Reshaping a minibinder against a bacterial UPF0235 protein

The target, UPF0235 protein A3G31_00635: MQKTLLKIKVTPRSSKNEVKELSDGVLRIRLTSPPTEGKANEHLVKFLAEIFNIKKSDIRIVSGFKSREKLVEISAKSIQIPTIKKV

The starting binder, 92 residues long: QNIDSFYDFKPKPPQIPEKGLKLTKEELETVEEYEYYLEFYKNKLERMKNAKVKPSLSEVGRTMLQYIIVKQQFEKFVKEINKRARLRKANQ

Predicted complex (target, then binder):
């Protein structure tokens, strides 16, 4: 099972749900949800599942549960990635 | 006209190899391969953004994830080859 780690910065109480990407590989996500830690994390997982078209069970917050900066693991074998020669 | 709502994705350009460092032929070929795929996914996302008939959520999301993952792989590789090239220069 292939797993990918994403660094995500969440901004709650935004006017819309959206994805942005910052330099250094941090993915900024704006959510309309309130900032309560349980609801914000639940809404993040739901949003990621929707935009990447993967199951919620394929998404796990591995650190930063109480932080706006989170490390998220994605297990999505249905996403084809090109094989690039390692040098 | 703004693209609605859930999927306003505007990635920053990937980090490229440090200027002035000499890379091997094989390292340059791998950089070019990464750049090809990153440009391919970026162009696909732009076509989806500008399409008259909007693509499905899953088509956009899958392409975004492909771009993100390949970009992460590329930037990790760039850091490695910068390190290799600096060591080669230091040993001259």
């Amino acid at each position: 099972m292939q797993k990918t780690l994403l660094k995500i910065k969440v901004t709650p109480r935004s006017s819309k749900n959206e994805v942005k990407e910052l330099s250094d590989g941090v993915l900024r996500i704006r959510l309309t949800s309130p900032p309560t830690e349980g609801k914000a994390n639940e809404h993040l997982v739901k949003f990621l599942a929707e935009i990447f078209n993967i199951k919620k069970s394929d998404i796990r917050i591995v650190s930063g549960f109480k932080s706006r900066e989170k490390l998220v693991e994605i297990s999505a074998k249905s996403i084809q990635i090109p094989t690039i020669k390692k040098v | 006209q703004n693209i609605d709502s859930f999927y306003d994705f505007k990635p920053k350009p990937p980090q490229i190899p440090e200027k002035g460092l000499k890379l091997t032929k094989e390292e340059l070929e791998t950089v070019e391969e990464y750049e090809y795929y990153l440009e391919f996914y970026k162009n696909k996302l732009e076509r989806m953004k500008n399409a008259k008939v909007k693509p499905s959520l899953s088509e956009v999301g899958r392409t975004m994830l492909q771009y993100i993952i390949v970009k992460q792989q590329f930037e990790k590789f760039v850091k490695e080859i910068n390190k290799r090239a600096r060591l080669r220069k230091a040993n001259q």

The target's site includes strand residues such as T4, V19, E21 and L27, a helix bearing I51 and F52, and a tail running from S78 to V87. The binder meets it mainly with its second and third helices and the loop after its first. Below, target residues are always called that, and all others belong to the binder. Every structure and outcome here is a computer prediction, not a lab measurement.

Problem: E26, in the second helix, rests against target V87. Is the E26->D mutant predicted to bind more strongly?

Solution: No, it appears comparable. The shorter acid still reaches target V87, so the extra length seems dispensable. K12 gains a backbone hydrogen bond to target E21, but the starting design remains the current lead.

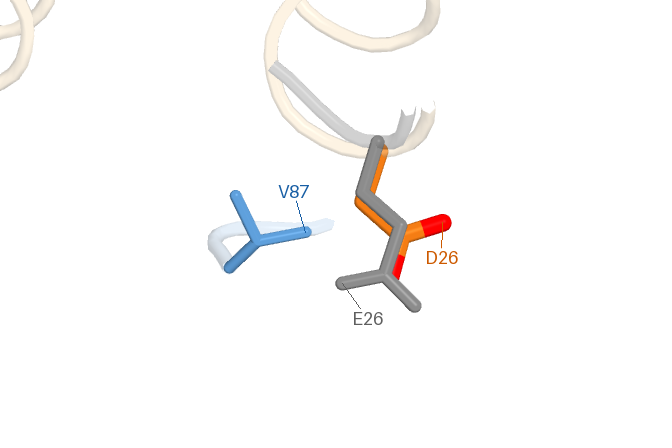
E26->D beside target V87, with the old side chain gray, the new one orange and target residues blue. Dashes in these pictures mark polar contacts in a single prediction; the discussion ignores those that don't recur across predictions.

Problem: L57, in the third helix, only grazes target I51. Does L57->Y improve predicted binding?

Solution: No, it's roughly neutral and is not kept. The tyrosine lies against target E50 and F6 meets target I51, but these added contacts apparently count for little.

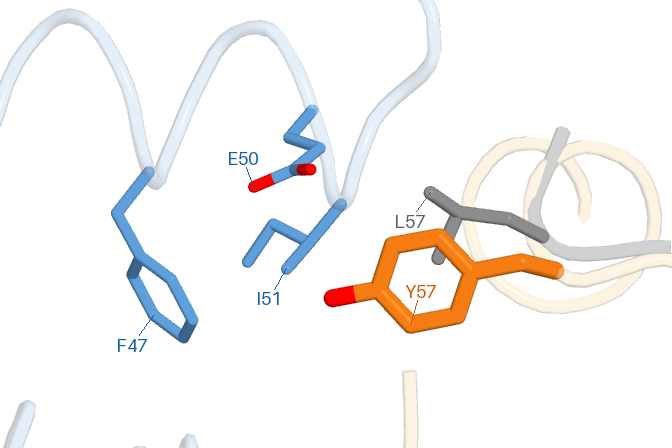
L57->Y with target F47, E50 and I51.

Problem: In the loop, K10 brushes target E21, and K12 brushes target E21 and S23. Would you expect K10->V with K12->Y to loosen the binder's hold?

Solution: No, the modelled hold is unchanged, and so is the current lead. V10 skims target L22 and S23, and Y12 skims target D24, trading one set of faint contacts for another.

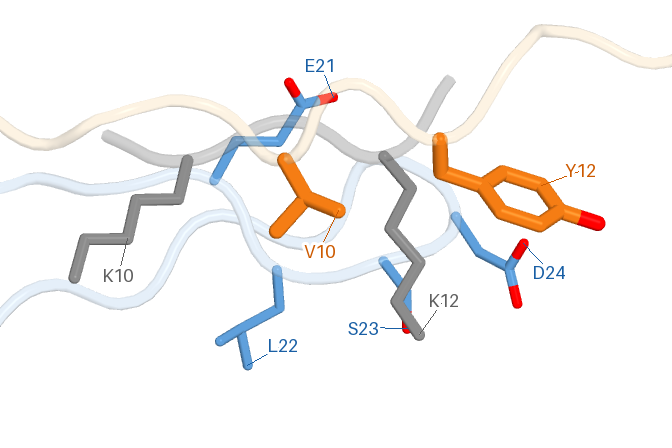
K10->V and K12->Y with target E21, L22, S23 and D24.

Problem: I69, in the third helix, nestles against target T4 and I81. Does I69->P favor or disfavor binding?

Solution: It disfavors predicted binding and is dropped. Proline keeps both contacts, but Q66 comes away from target I81, and T30 and Q72 lose their hydrogen bonds to the target backbone. Lacking an amide hydrogen, proline probably distorts the helix.

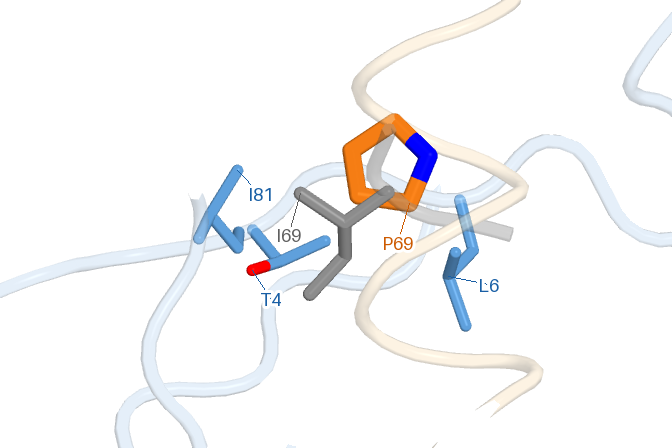
I69->P with target T4, L6 and I81.

Problem: T30, in the second helix, hydrogen-bonds to the backbone of target K85. L65, in the third, sits among target F52, I74 and I79. Does T30->Q with L65->R enhance binding?

Solution: No, predicted binding falls sharply, and the pair is discarded. The binder cannot be placed reliably, so there are no new contacts to read. A charge forced into a greasy patch is a plausible cause, though either swap could contribute.

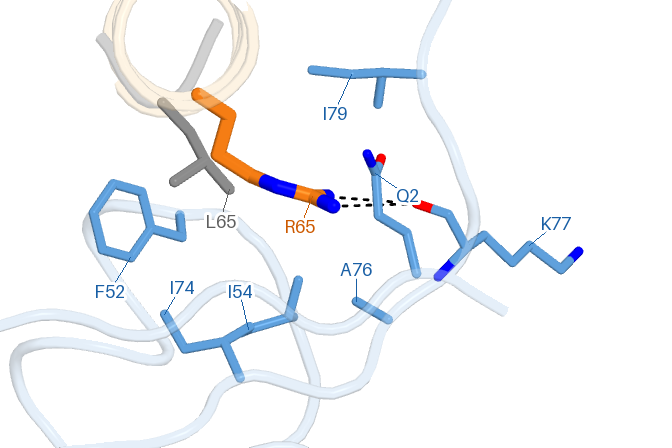
L65->R with nearby target residues, including F52, I74 and I79.

Problem: The loop's K10 makes only glancing contact with target E21. Is the K10->M mutant predicted to bind more strongly?

Solution: No, it appears comparable, and the current lead stands. Methionine finds no lasting partner, and L65 slips off target I74. Position 10's side chain seems to matter little.

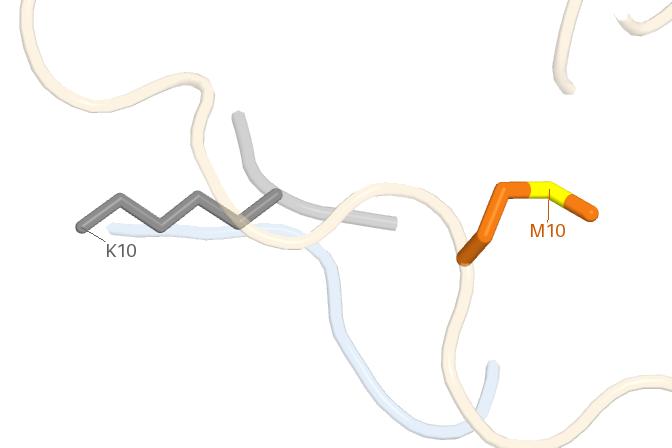
K10->M, with no target residue close enough to draw.

Problem: F9, in the loop, lies on target V19 and E21, while E33, in the second helix, touches target I84. Does F9->V with E33->Y improve binding?

Solution: No, the prediction is roughly neutral, and neither is kept. The binder shifts, V9 loses touch with the target, and T30 gives up its hydrogen bond. Y33 keeps target I84 and bonds to the backbone of target T83, while R62 engages target F52. Gains and losses may cancel.

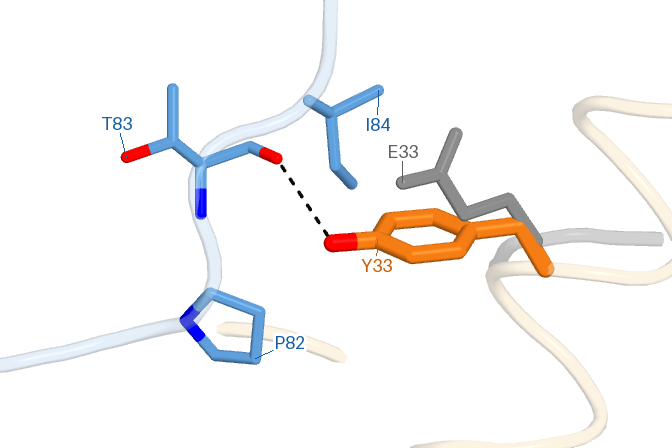
E33->Y with target P82, T83 and I84.

Problem: Loop residues Q15 and I16 have no regular partner on the target. Would you expect Q15->I with I16->E to loosen the hold?

Solution: No, the computed hold is about the same, probably because the replacements don't engage the target either. The starting design is still the current lead.

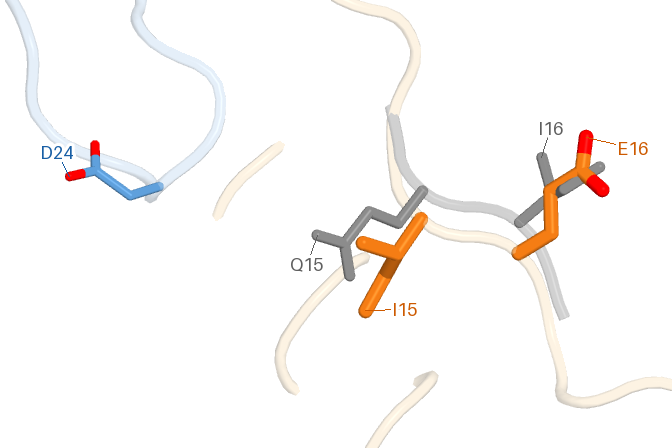
Q15->I and I16->E with target D24.

Problem: E75, in the third helix, makes no consistent contact with the target. Does E75->N favor or disfavor binding?

Solution: It favors predicted binding, and this mutant becomes the current lead. N75 hydrogen-bonds to target D24. Elsewhere, F6 settles against target V19 and I51, pairing backbones with the valine. A neutral amide can donate a hydrogen bond to an aspartate that glutamate would tend to repel, which may explain the gain.

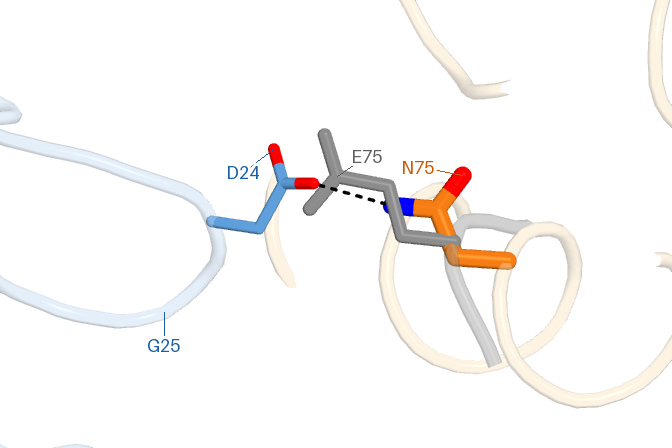
E75->N with target D24 and G25.

Problem: In the new lead, L57 still just reaches target I51. Does L57->Q enhance binding?

Solution: No, it reduces predicted binding and is set aside. Glutamine has no stable contact, and F6 no longer rests on target V19. In this pose a more hydrophobic residue, leucine or tyrosine, may suit the spot, but such light contacts explain little.

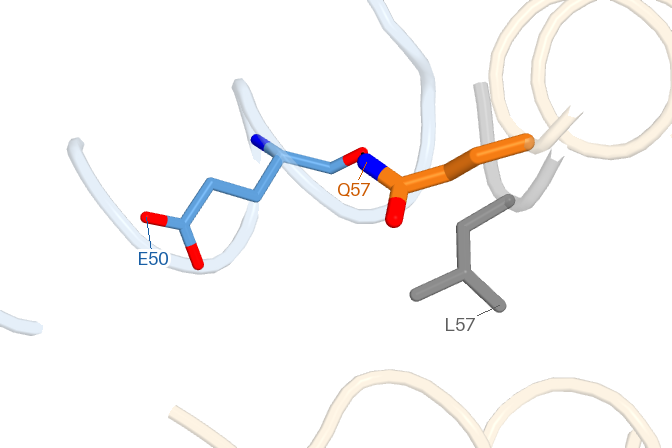
L57->Q with target E50.

Problem: In the third helix, Q72 hydrogen-bonds to the backbone of target L5, and F77 leans on target V87. Is the mutant with Q72->S and F77->W predicted to bind more strongly?

Solution: No, it appears to bind more weakly, so both are dropped. W77 keeps target V87, but S72 merely grazes target D24, and F6 and D8 lose their backbone bonds with target V19. Serine may be too short to stand in for glutamine, although its effect is not isolated.

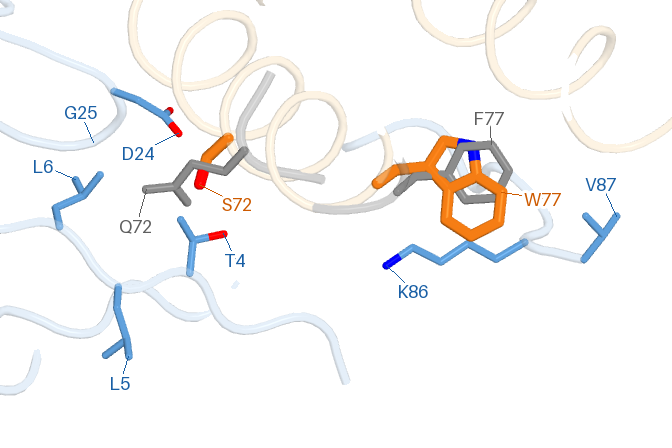
Q72->S and F77->W with target residues including L5, D24 and V87.

Problem: K12 now lies against target E21 and L22, with a backbone hydrogen bond to the glutamate. I69 touches target T4 and I81. Does K12->D with I69->T improve binding?

Solution: No, it makes predicted binding worse, and the current lead stays. T69 hydrogen-bonds to target T4 and retains target I81. D12 bonds to the backbone of target D24 but brings two negative charges together, and F6 loses its pairing with target V19. Repulsion, a less greasy position 69, or both could be responsible.

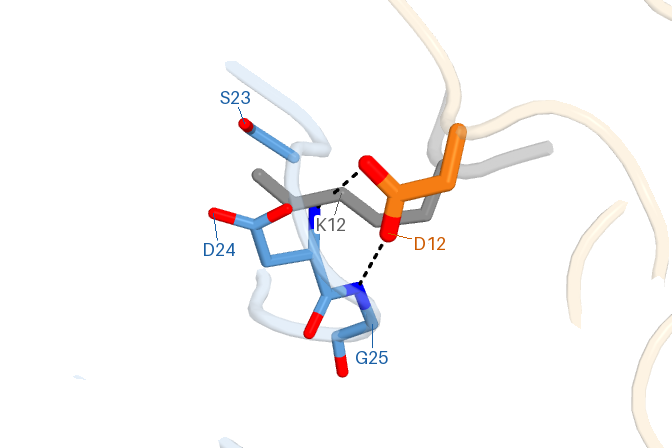
K12->D with target S23, D24 and G25.

Problem: K71, in the third helix, forms salt bridges with target E21 and D24, while L57 brushes target I51. Would you expect L57->Q with K71->Y to loosen the hold?

Solution: No, the modelled hold tightens, and both swaps join the current lead. Y71 lies across target L22, S23 and G25, while Q57 only skims target E50 and N53. The binder shifts, bringing F9 and P11 onto target L22 and taking F6 off target V19. Since L57->Q alone hurt, the tyrosine is the likely source of the gain. Its broad ring may offer more than salt bridges, which are often worth little when exposed to water.

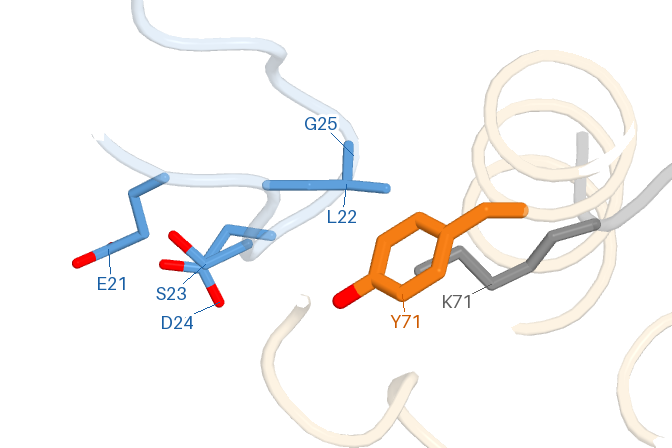
K71->Y with target E21 through G25.

Problem: The loop's P11 now rests on target L22, while F40, in the second helix, has no lasting target contact. Does P11->D with F40->M favor or disfavor binding?

Solution: The pair disfavors predicted binding and is not kept. D11 hardly reaches target L22, though K10 gains a backbone bond with that leucine, and M40 remains disengaged. Losing proline's nonpolar ring is a likely cost, but M40 could also affect the binder's fold.

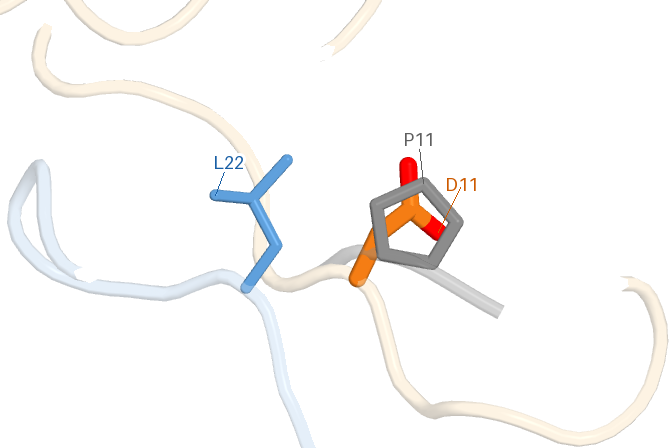
P11->D with target L22.

Problem: V31, in the second helix, has no regular target partner, and P11 still sits on target L22. Does P11->D with V31->T enhance binding?

Solution: No, computed binding drops, and the current lead is retained. T31 finds no partner, and the pose shifts, leaving D11 near the like charge of target D24. K12 loses its backbone pairing with target L22. Two setbacks sharing P11->D cast suspicion on the aspartate, though neither tests it alone.

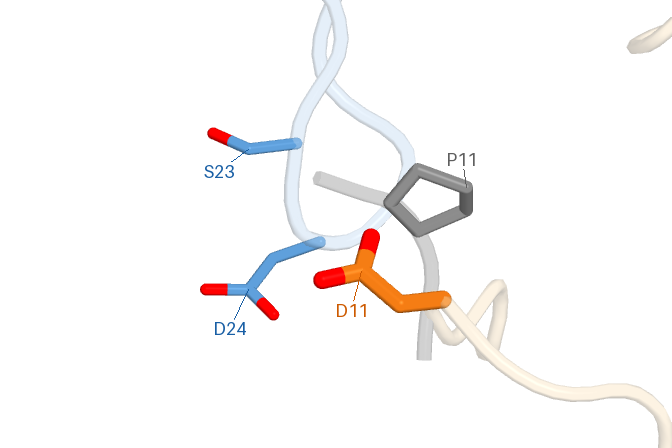
P11->D with target S23 and D24.

Problem: T30 hydrogen-bonds to the backbone of target K85. Is the T30->D mutant predicted to bind more strongly?

Solution: No, it appears to bind more weakly and is dropped. D30 loses the bond and only brushes target K85, while D8 ends up near the like-charged target E18. Threonine's short hydroxyl side chain may supply a hydrogen bond donor that aspartate lacks.

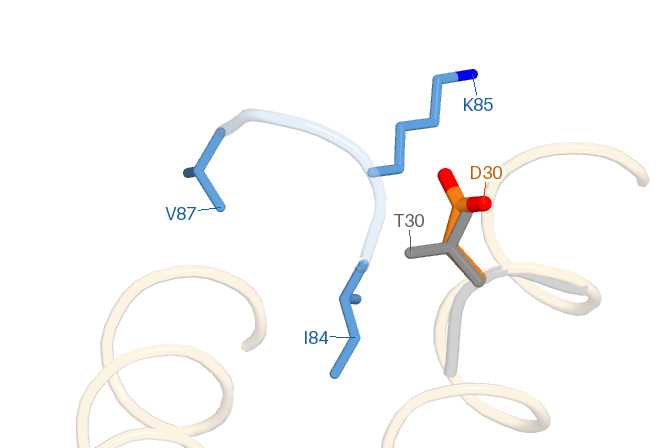
T30->D with target I84, K85 and V87.

The best design carries L57->Q, K71->Y and E75->N. It is predicted to bind far better than the start, with a confidently modelled interface.

Its sequence: QNIDSFYDFKPKPPQIPEKGLKLTKEELETVEEYEYYLEFYKNKLERMKNAKVKPSQSEVGRTMLQYIIVYQQFNKFVKEINKRARLRKANQ

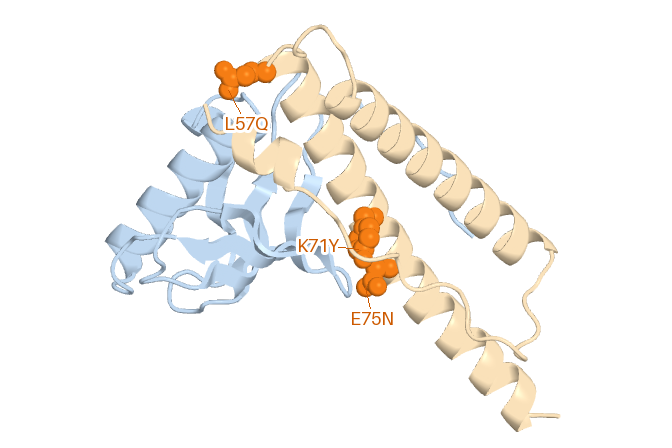
The final complex, with the target pale blue, the binder pale orange and the side chains changed by L57->Q, K71->Y and E75->N as orange spheres.

So what does this target want? The predictions favor an unbroken third helix with a hydrophobic face: L65, I68 and I69 together cover target T4, L27, F52, I79 and I81. Along the target's tail, Y34, Y37 and Y41 lie over target P82 and I84. T30, Q66, Q72 and R84 add hydrogen bonds to the target backbone.

Around target E21 to G25, the predictions favor uncharged surfaces. That means an aromatic ring at 71, nonpolar residues such as P11 against target L22, and a small amide at 75, which ends up against target G25. Positions 10, 15 and 16 tolerate the swaps tried. The things to avoid are proline at 69 and aspartate at 30 and, on the weaker evidence of paired swaps, acids at 11 or 12, a charge at 65 and a short side chain at 72.